Nanobody substitutions against a Zooshikella S24/S26 peptidase domain

The target is a peptidase S24/S26A/S26B/S26C domain-containing protein from Zooshikella, possibly a single domain of it: MMQQATTPRFDHSIATRFPQLKQQFIEERVNLHNYIVKHPEATFIIEVSDDYMSAHHLKTGDLLIVDRSLKPAHGDIVVVSHHNQLLIRQLVVKELSAWLCTGSMTTADLAVKEDGIRILGVVTFSLSSKRG

The starting nanobody, numbered sequentially along the chain like the target, is: EVQLVESGGGLVQPGGSLRLSCAASGFTISSYDMAWFRQAPGKEREFVAESLRDGIPLYGASVVGRFTMSRDDSKNTVYLQMNSLRAEDTAVYYCAALKSSLWSGEYDYWGQGTLVTVSS

This is the structural model for those sequences.
């Protein structure tokens, strides 16, 4: 493949010092929807509206891809219905118990067996805008 | 006998509106998540909207902001208000009910569908 090189504008010595910053060409388009949405009939998207899960790098404005067909497992980030609210938690499975945690010492963990708790689905991707 | 019966489909112009209904019989929807799906010819079935049993609505990305789902447990019926309709919304729309979870099974009940056609 040939690059268009009619008017280069950068110092070659800079390119040598930072070789990890090189242009690459993608020969095949990536269909992001198909990559992210594996089970479209069981998948929904929600927006993060607080920072309780910041220990897991989820912040307000992030979009979460949630797959309801996946069985929740230890370590999964899950969406939970509790008291008419949607919550985002990490599932922590112990030998005799399971808990829904934020990773923050100031937020109480919720027992999975607590009345009114329903795990709705597993978060498979998060999308975070770097510019806005 | 359990039934979900969709109604309200029809022919509408782009930009128009329709309201779909799904009446349940043989069970009480108050303990079920109720959902709408759609399927266009030659395409996979697509999630449209769901009303969780506690009233929280969930929407597919292609319809959020245009469709509104609601439930009336006293009438054992759910609704889908479809606004700003586009040709891409043309499909058979199905109502479904779920009591447990999708990772342990499938939706428990399905309706027979109602056709929505968006065409000029």
């Amino acid at each position: 493949m040939m690059q268009q090189a009619t008017t280069p504008r950068f110092d070659h010595s800079i390119a040598t010092r930072f070789p990890q910053l090189k242009q690459q060409f993608i020969e095949e388009r990536v269909n992001l929807h198909n990559y992210i949405v594996k089970h479209p009939e069981a998948t929904f998207i929600i927006e993060v509206s607080d920072d309780y899960m910041s220990a897991h790098h989820l912040k307000t404005g992030d979009l979460l891809i949630v797959d309801r067909s996946l069985k929740p497992a230890h370590g999964d980030i899950v969406v939970v219905s509790h008291h008419n609210q949607l919550l985002i938690r990490q599932l922590v499975v112990k030998e005799l118990s399971a808990w829904l945690c934020t990773g923050s010492m100031t937020t109480a963990d919720l027992a999975v067996k607590e009345d009114g708790i329903r795990i709705l689905g597993v978060v498979t991707f998060s999308l975070s805008s770097k510019r806005g | 006998e359990v039934q979900l019966v969709e109604s309200g489909g029809g022919l509408v112009q782009p930009g128009g509106s329709l309201r779909l209904s799904c009446a349940a019989s043989g069970f009480t929807i108050s303990s079920y998540d109720m959902a709408w799906f759609r399927q266009a010819p030659g395409k996979e079935r697509e999630f449209v909207a769901e009303s969780l049993r506690d009233g929280i609505p969930l929407y597919g990305a292609s319809v959020v902001g245009r469709f509104t789902m609601s439930r009336d447990d006293s009438k054992n019926t759910v609704y889908l208000q479809m606004n700003s309709l586009r040709a891409e919304d043309t499909a058979v729309y199905y109502c479904a009910a779920l009591k447990s979870s999708l990772w342990s099974g499938e939706y428990d009940y399905w309706g027979q569908g109602t056709l929505v056609t968006v065409s000029s």

All structures are computed, and whether a substitution strengthens, weakens or maintains binding is decided by calculation, without measurement.

Candidate 1 puts G105F into CDR3 of the starting design, the first incumbent. The glycine has no lasting contact with the target. The substitution is predicted to destabilize the complex greatly. No reliable binding mode emerges, so contacts cannot explain the loss, though the loop may be unable to accommodate a ring in this sequence context.

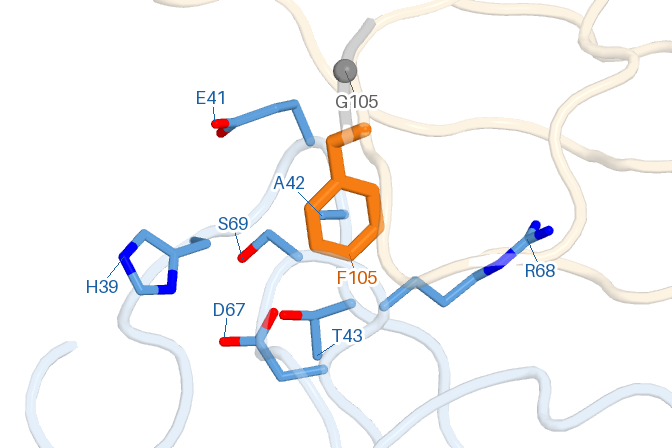
G105F near target E41, A42, R68 and S69, with the old side chain in gray, the new one in orange and target residues in blue. Only one of the repeated predictions is pictured each time, with dashes for its possible hydrogen bonds; the discussion ignores those that don't recur across predictions.

Candidate 2 is L52E+R53Q+L102Y. In CDR2, L52 rests against target L120 and R53 sits near the similarly charged target R118, while L102 in CDR3 touches target A42 and R68. The candidate is far inferior by the score and cannot be placed with confidence. Putting a carboxylate against a leucine is a plausible cost, but the three effects cannot be separated.

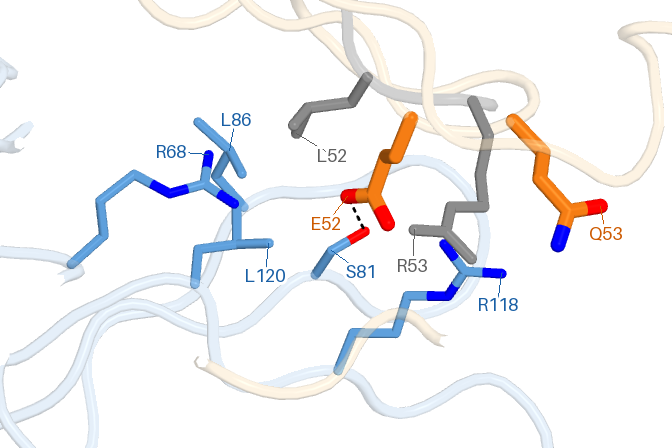
L52E and R53Q with target R68, L86, R118 and L120.

Candidate 3 is D33E+I56V+Y107K. D33 in CDR1 forms salt bridges with target R68 and R118, I56 in CDR2 lies against target N84, Q85 and L86, and Y107 in CDR3 grazes target R68. A much weaker binder is expected, and its placement is uncertain. The longer acid might misalign the salt bridges, valine offers less surface, and lysine could repel target R68.

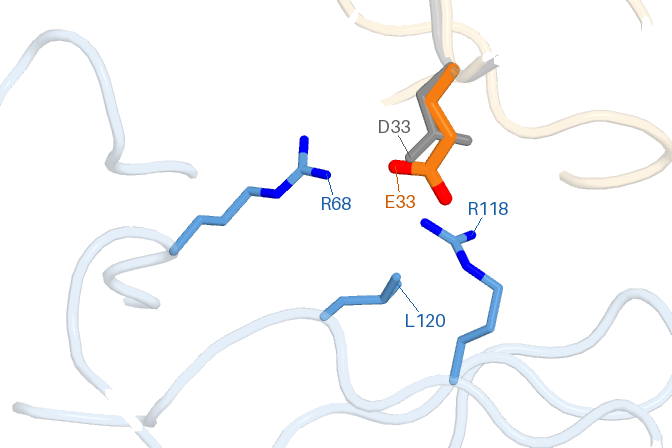
D33E with target R68, R118 and L120.

Candidate 4, D54L+I56L+L102I, changes I56 and L102 along with D54 of CDR2, which hydrogen-bonds to target S81 and touches target N84. It is inferior by the score. L54 keeps only the N84 contact and L56 only the L86 contact, while I102 lies against target V112 and forms a backbone hydrogen bond with target I119. The thinner CDR2 contact may outweigh what CDR3 gains.

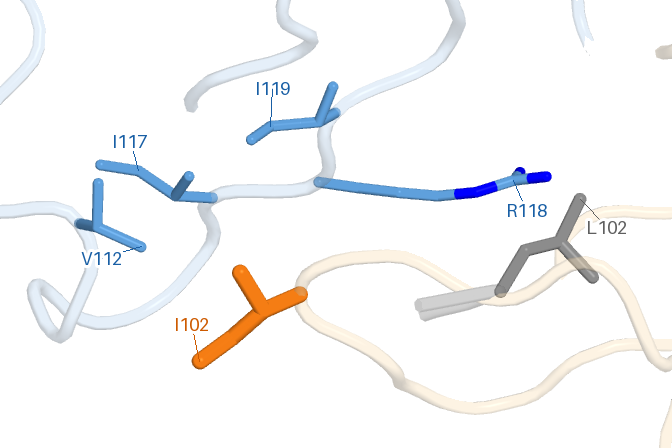
L102I with target V112, I117, R118 and I119.

Candidate 5 is R53K+S101T. R53 is the arginine near target R118, and S101 in CDR3 has no regular partner. The pair is predicted to stabilize the complex and becomes the incumbent. K53 makes no persistent contact, and T101 brushes target I117 and R118. Binder L58 gains a contact with target L120, and binder W103 loses one with target L70. Less repulsion from target R118 is a reasonable explanation, although neither substitution is tested alone.

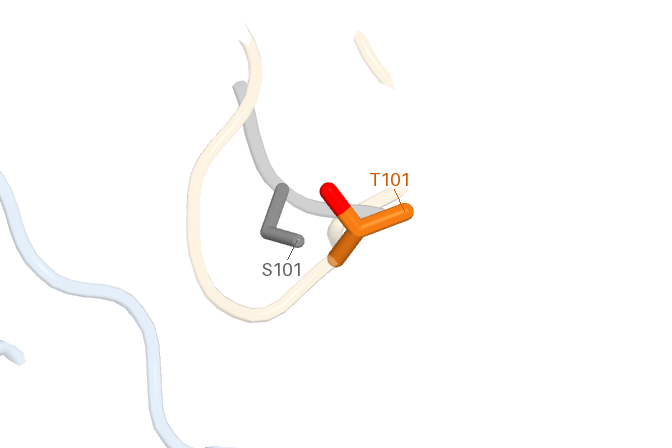
S101T, with no target residue near enough to be drawn.

Candidate 6 adds L52I+L58A to the new incumbent. Both CDR2 leucines contact target L120, and L58 also covers target F44. The candidate is expected to bind much more weakly and has no dependable position on the target. This nonpolar strand surface probably needs the reach and shape of leucine, which alanine lacks and the β-branched isoleucine may not reproduce.

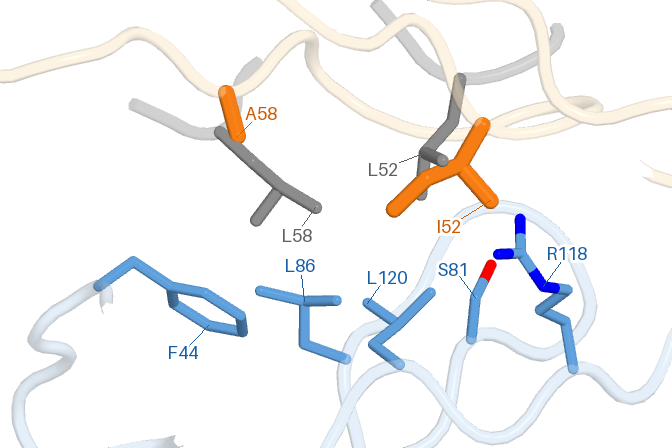
L52I and L58A with target F44, L86, R118 and L120.

Candidate 7 is L58G+L102I. L58 covers target F44 and L120, and in this incumbent L102 touches target V112 and I119, with a backbone hydrogen bond to the latter. The prediction is a strongly destabilized complex with no clear binding mode. Glycine would leave target F44 uncovered and could loosen the binder's backbone, though I102 may share the blame.

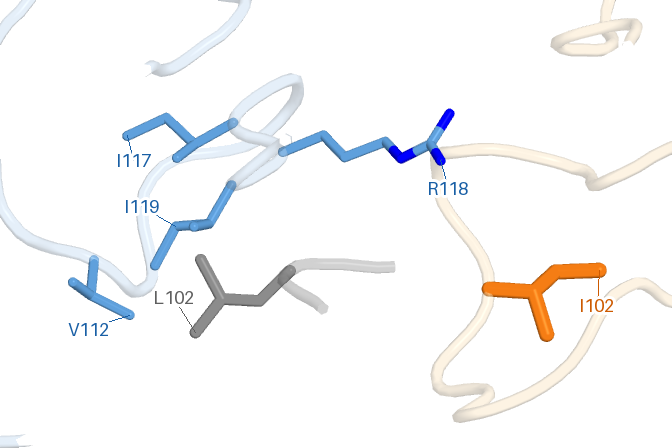
L102I with target V112, I117, R118 and I119.

Candidate 8 returns to G105F, now on top of R53K+S101T. The glycine still has no regular partner. This candidate is superior by the score and takes over as incumbent. F105 lies against target E41, A42, R68 and S69. In the framework, binder E46 and the backbone hydrogen bond of binder F47 both move from target E41 to P40. The ring seems to fill open space between two target loops. Since the same substitution is very costly in candidate 1, its benefit evidently depends on R53K, S101T or both, perhaps through how the nanobody sits.

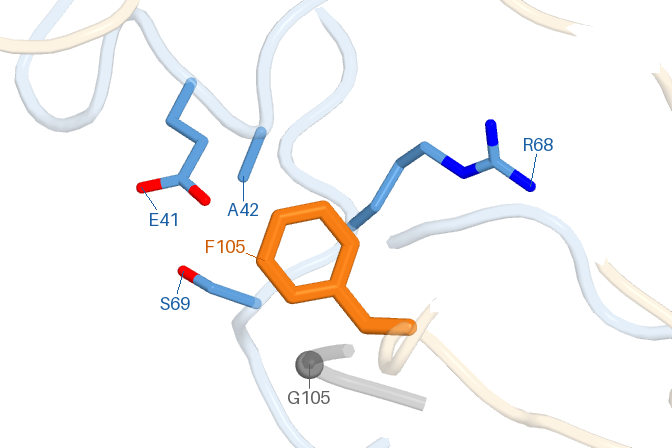
G105F with target E41, A42, R68 and S69.

Candidate 9 is D33E+D54L+Y59L. D33 now pairs with target R118, D54 touches target N84, and Y59 in CDR2 makes a backbone hydrogen bond with target I45. By the score it falls far below the incumbent. E33 keeps the salt bridge, but L54 only skims N84, and L59 loses the hydrogen bond and just grazes target F44 and I45. The framework contacts slip back from target P40 to E41. Losing the link to the target strand is one likely cause.

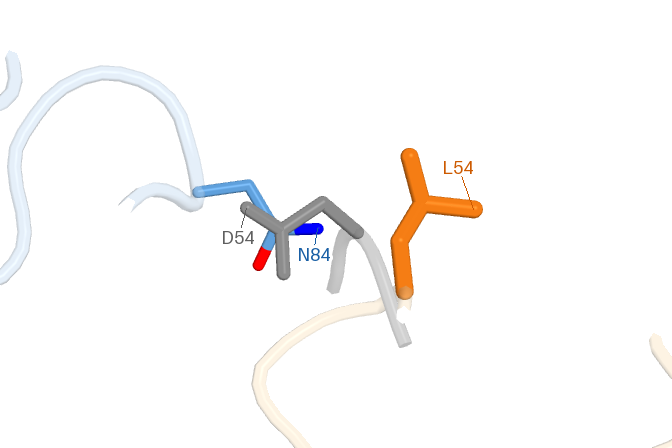
D54L with target N84.

Candidate 10 is W103Y in CDR3. The tryptophan hydrogen-bonds to the backbone of target R68 and lies against target L70, K71, P72 and I119. Predicted binding is essentially unchanged, and the incumbent stays. Y103 hydrogen-bonds to the backbone of target L70 and keeps the P72 contact, while binder L102 stops packing against target I119. A smaller aromatic with a hydrogen-bond donor appears sufficient for this loop.

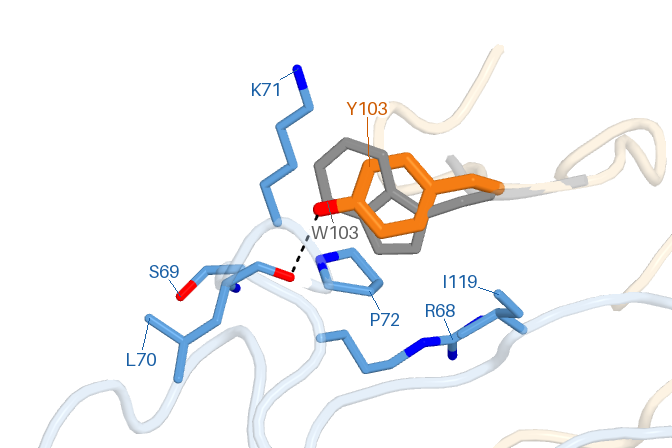
W103Y with target R68, L70, K71, P72 and I119.

Candidate 11 is P57I, at a CDR2 proline with no sustained target contact. It is predicted to destabilize the complex severely. I57 finds no partner either. Binder D54 regains its hydrogen bond to target S81, but binder Y59 loses its backbone bond to target I45. The proline probably acts indirectly, holding the backbone in a shape that presents its neighbors to the target.

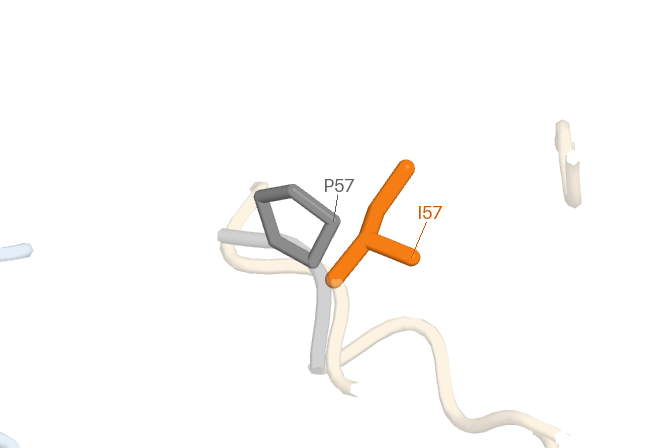
P57I, with no target residue within drawing range.

Candidate 12, Y107S, replaces a tyrosine that now hydrogen-bonds to target R68. It is about level by the score and is not carried forward. S107 has no stable contact, and the packing of binder L102 on target I119 and of binder F105 on target S69 lapses. The tyrosine's hydrogen bond apparently adds little.

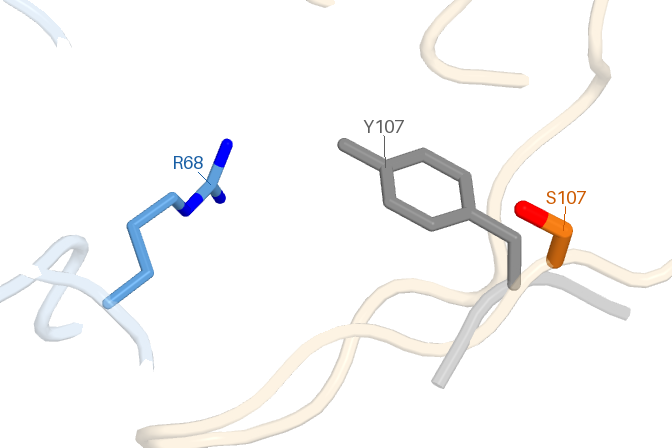
Y107S with target R68.

Candidate 13 is D54E+Y59R+L102I. D54 touches target N84, Y59 bonds to the backbone of target I45, and L102 lies against target V112, I117 and I119 while bonding to the I119 backbone. It is expected to be a far weaker binder. E54 keeps N84 and adds a salt bridge to target R118, and both backbone bonds survive, but I102 loses the side-chain packing. The contacts do not readily explain so large a drop, and the added salt bridge does not prevent it.

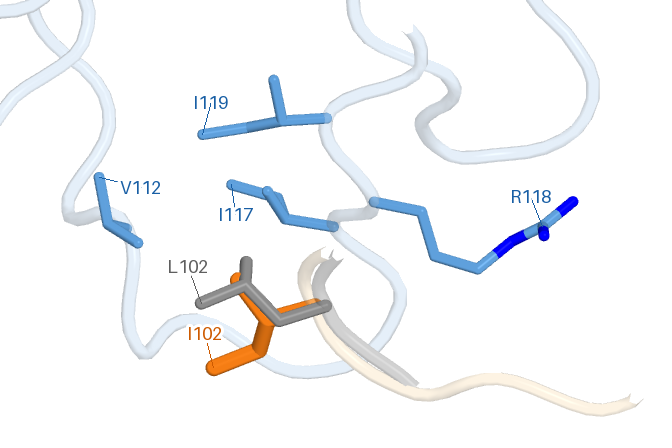
L102I with target V112, I117, R118 and I119.

Candidate 14 is L52S, at the leucine resting on target L120. The complex is predicted to be much less stable, and no trustworthy placement is found. This lone substitution suggests that a small polar side chain cannot stand in for the nonpolar contact, in line with the earlier candidates carrying glutamate or isoleucine here.

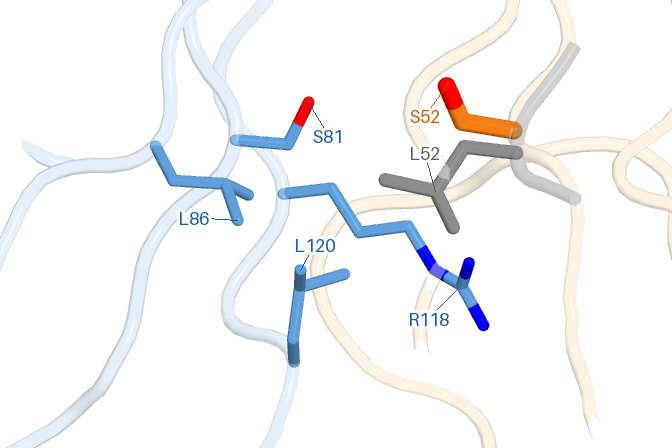
L52S with target S81, L86, R118 and L120.

Candidate 15 is L58F+L102W+Y107D. L58 covers target F44, L102 lies along target V112, I117 and I119, and Y107 hydrogen-bonds to target R68. It proves greatly inferior by the score, with an unresolved binding mode. Either larger ring could crowd the interface, and an effect of the aspartate cannot be excluded.

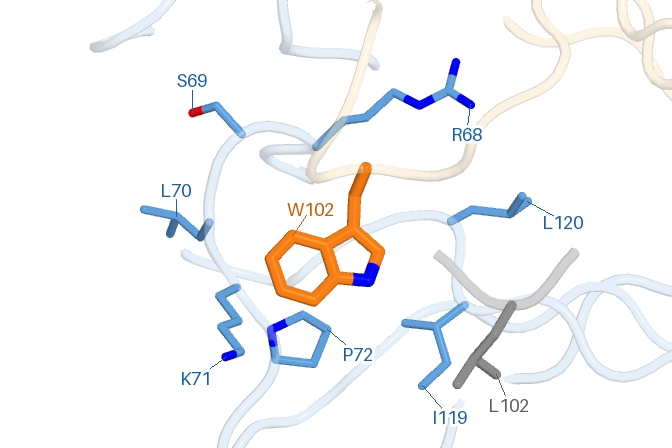
L102W with target R68, L70, P72, I119 and L120.

Candidate 16 is S100P+L102P in CDR3. S100 lightly touches target R118, and L102 has the same packing and backbone bond as before. Much weaker binding is expected. P100 presses against target R118 and P102 keeps the bond to target I119, but the leucine's packing is gone. Binder W103 also loses target K71, and binder F105 loses target E41. Two prolines may constrain the loop in a way that displaces its aromatics.

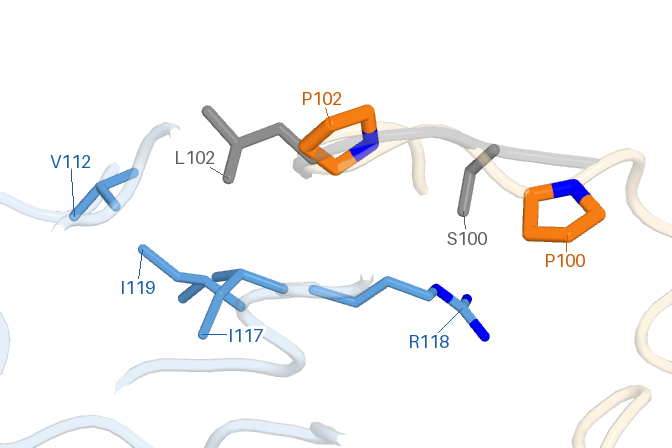
L102P and S100P with target V112, I117, R118 and I119.

Candidate 17 is L98N+L102S+W103Y, all in CDR3. L98 grazes target R68, L102 lies along target V112, I117 and I119, and W103 spans target L70, K71, P72 and I119 while bonding to the R68 backbone. It is expected to be a stronger binder and becomes the incumbent. N98 has no steady partner, S102 only brushes I119, and Y103 rests on K71, P72 and I119. Framework S62 gains a hydrogen bond to target H33, and binder Y107 loses its bond to target R68. The contacts give no clear reason for the gain. W103Y alone is neutral, so the other substitutions or the combination presumably matter, and leucine packing at 102 is evidently dispensable here.

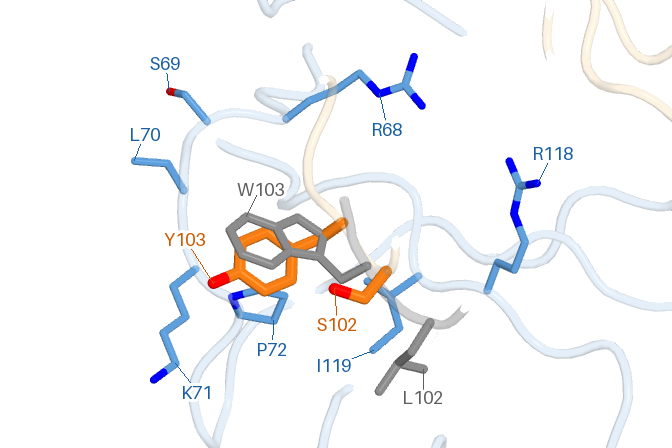
W103Y and L102S with target R68, K71, P72, R118 and I119.

The best design is candidate 17, which carries R53K+L98N+S101T+L102S+W103Y+G105F. It is far superior to the start by the score, and its interface is predicted with confidence: EVQLVESGGGLVQPGGSLRLSCAASGFTISSYDMAWFRQAPGKEREFVAESLKDGIPLYGASVVGRFTMSRDDSKNTVYLQMNSLRAEDTAVYYCAANKSTSYSFEYDYWGQGTLVTVSS

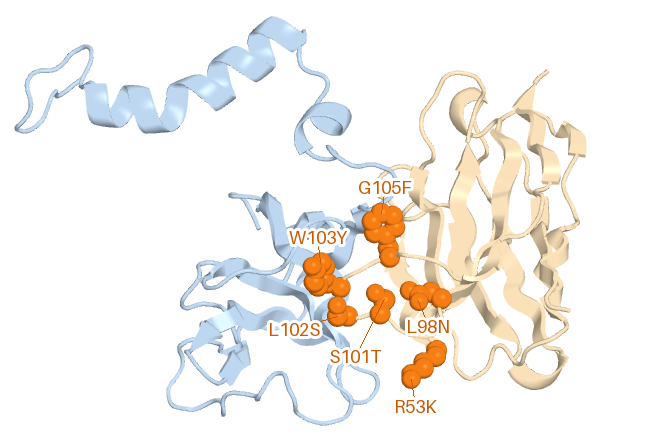
The whole final complex, with the target in pale blue, the binder in pale orange and side chains that differ from the start as orange spheres.

The predictions favor a binder that covers the target's nonpolar strands with CDR2: leucine at 52 against target L120, leucine at 58 against target F44, and isoleucine at 56 along target N84 to L86. They favor keeping P57, which seems to support the backbone bond from binder Y59 to target I45, and keeping D54 beside target N84. Among these, only 52 and 57 are tested singly. The target's R118 and R68 are met by the acids D33 and E50, and lysine at 53 is favored over arginine when paired with T101.

In CDR3, the predictions favor tyrosine or tryptophan at 103 against target K71, P72 and I119, and phenylalanine at 105 between target E41 and R68, provided R53K+S101T is in place. Serine suffices at 102 alongside N98 and Y103, and the ring at 107 is optional. The framework contributes too, with binder F37 and R45 at target E41, binder F47 at target P40, E41 and F44, and binder S62 at target H33.

The changes to avoid are polar residues at 52 and loss of the proline at 57. On weaker evidence, drawn from combined substitutions, the predictions also disfavor resizing L58, lengthening D33, replacing D54 or Y59, and putting isoleucine, proline or an aromatic at 102.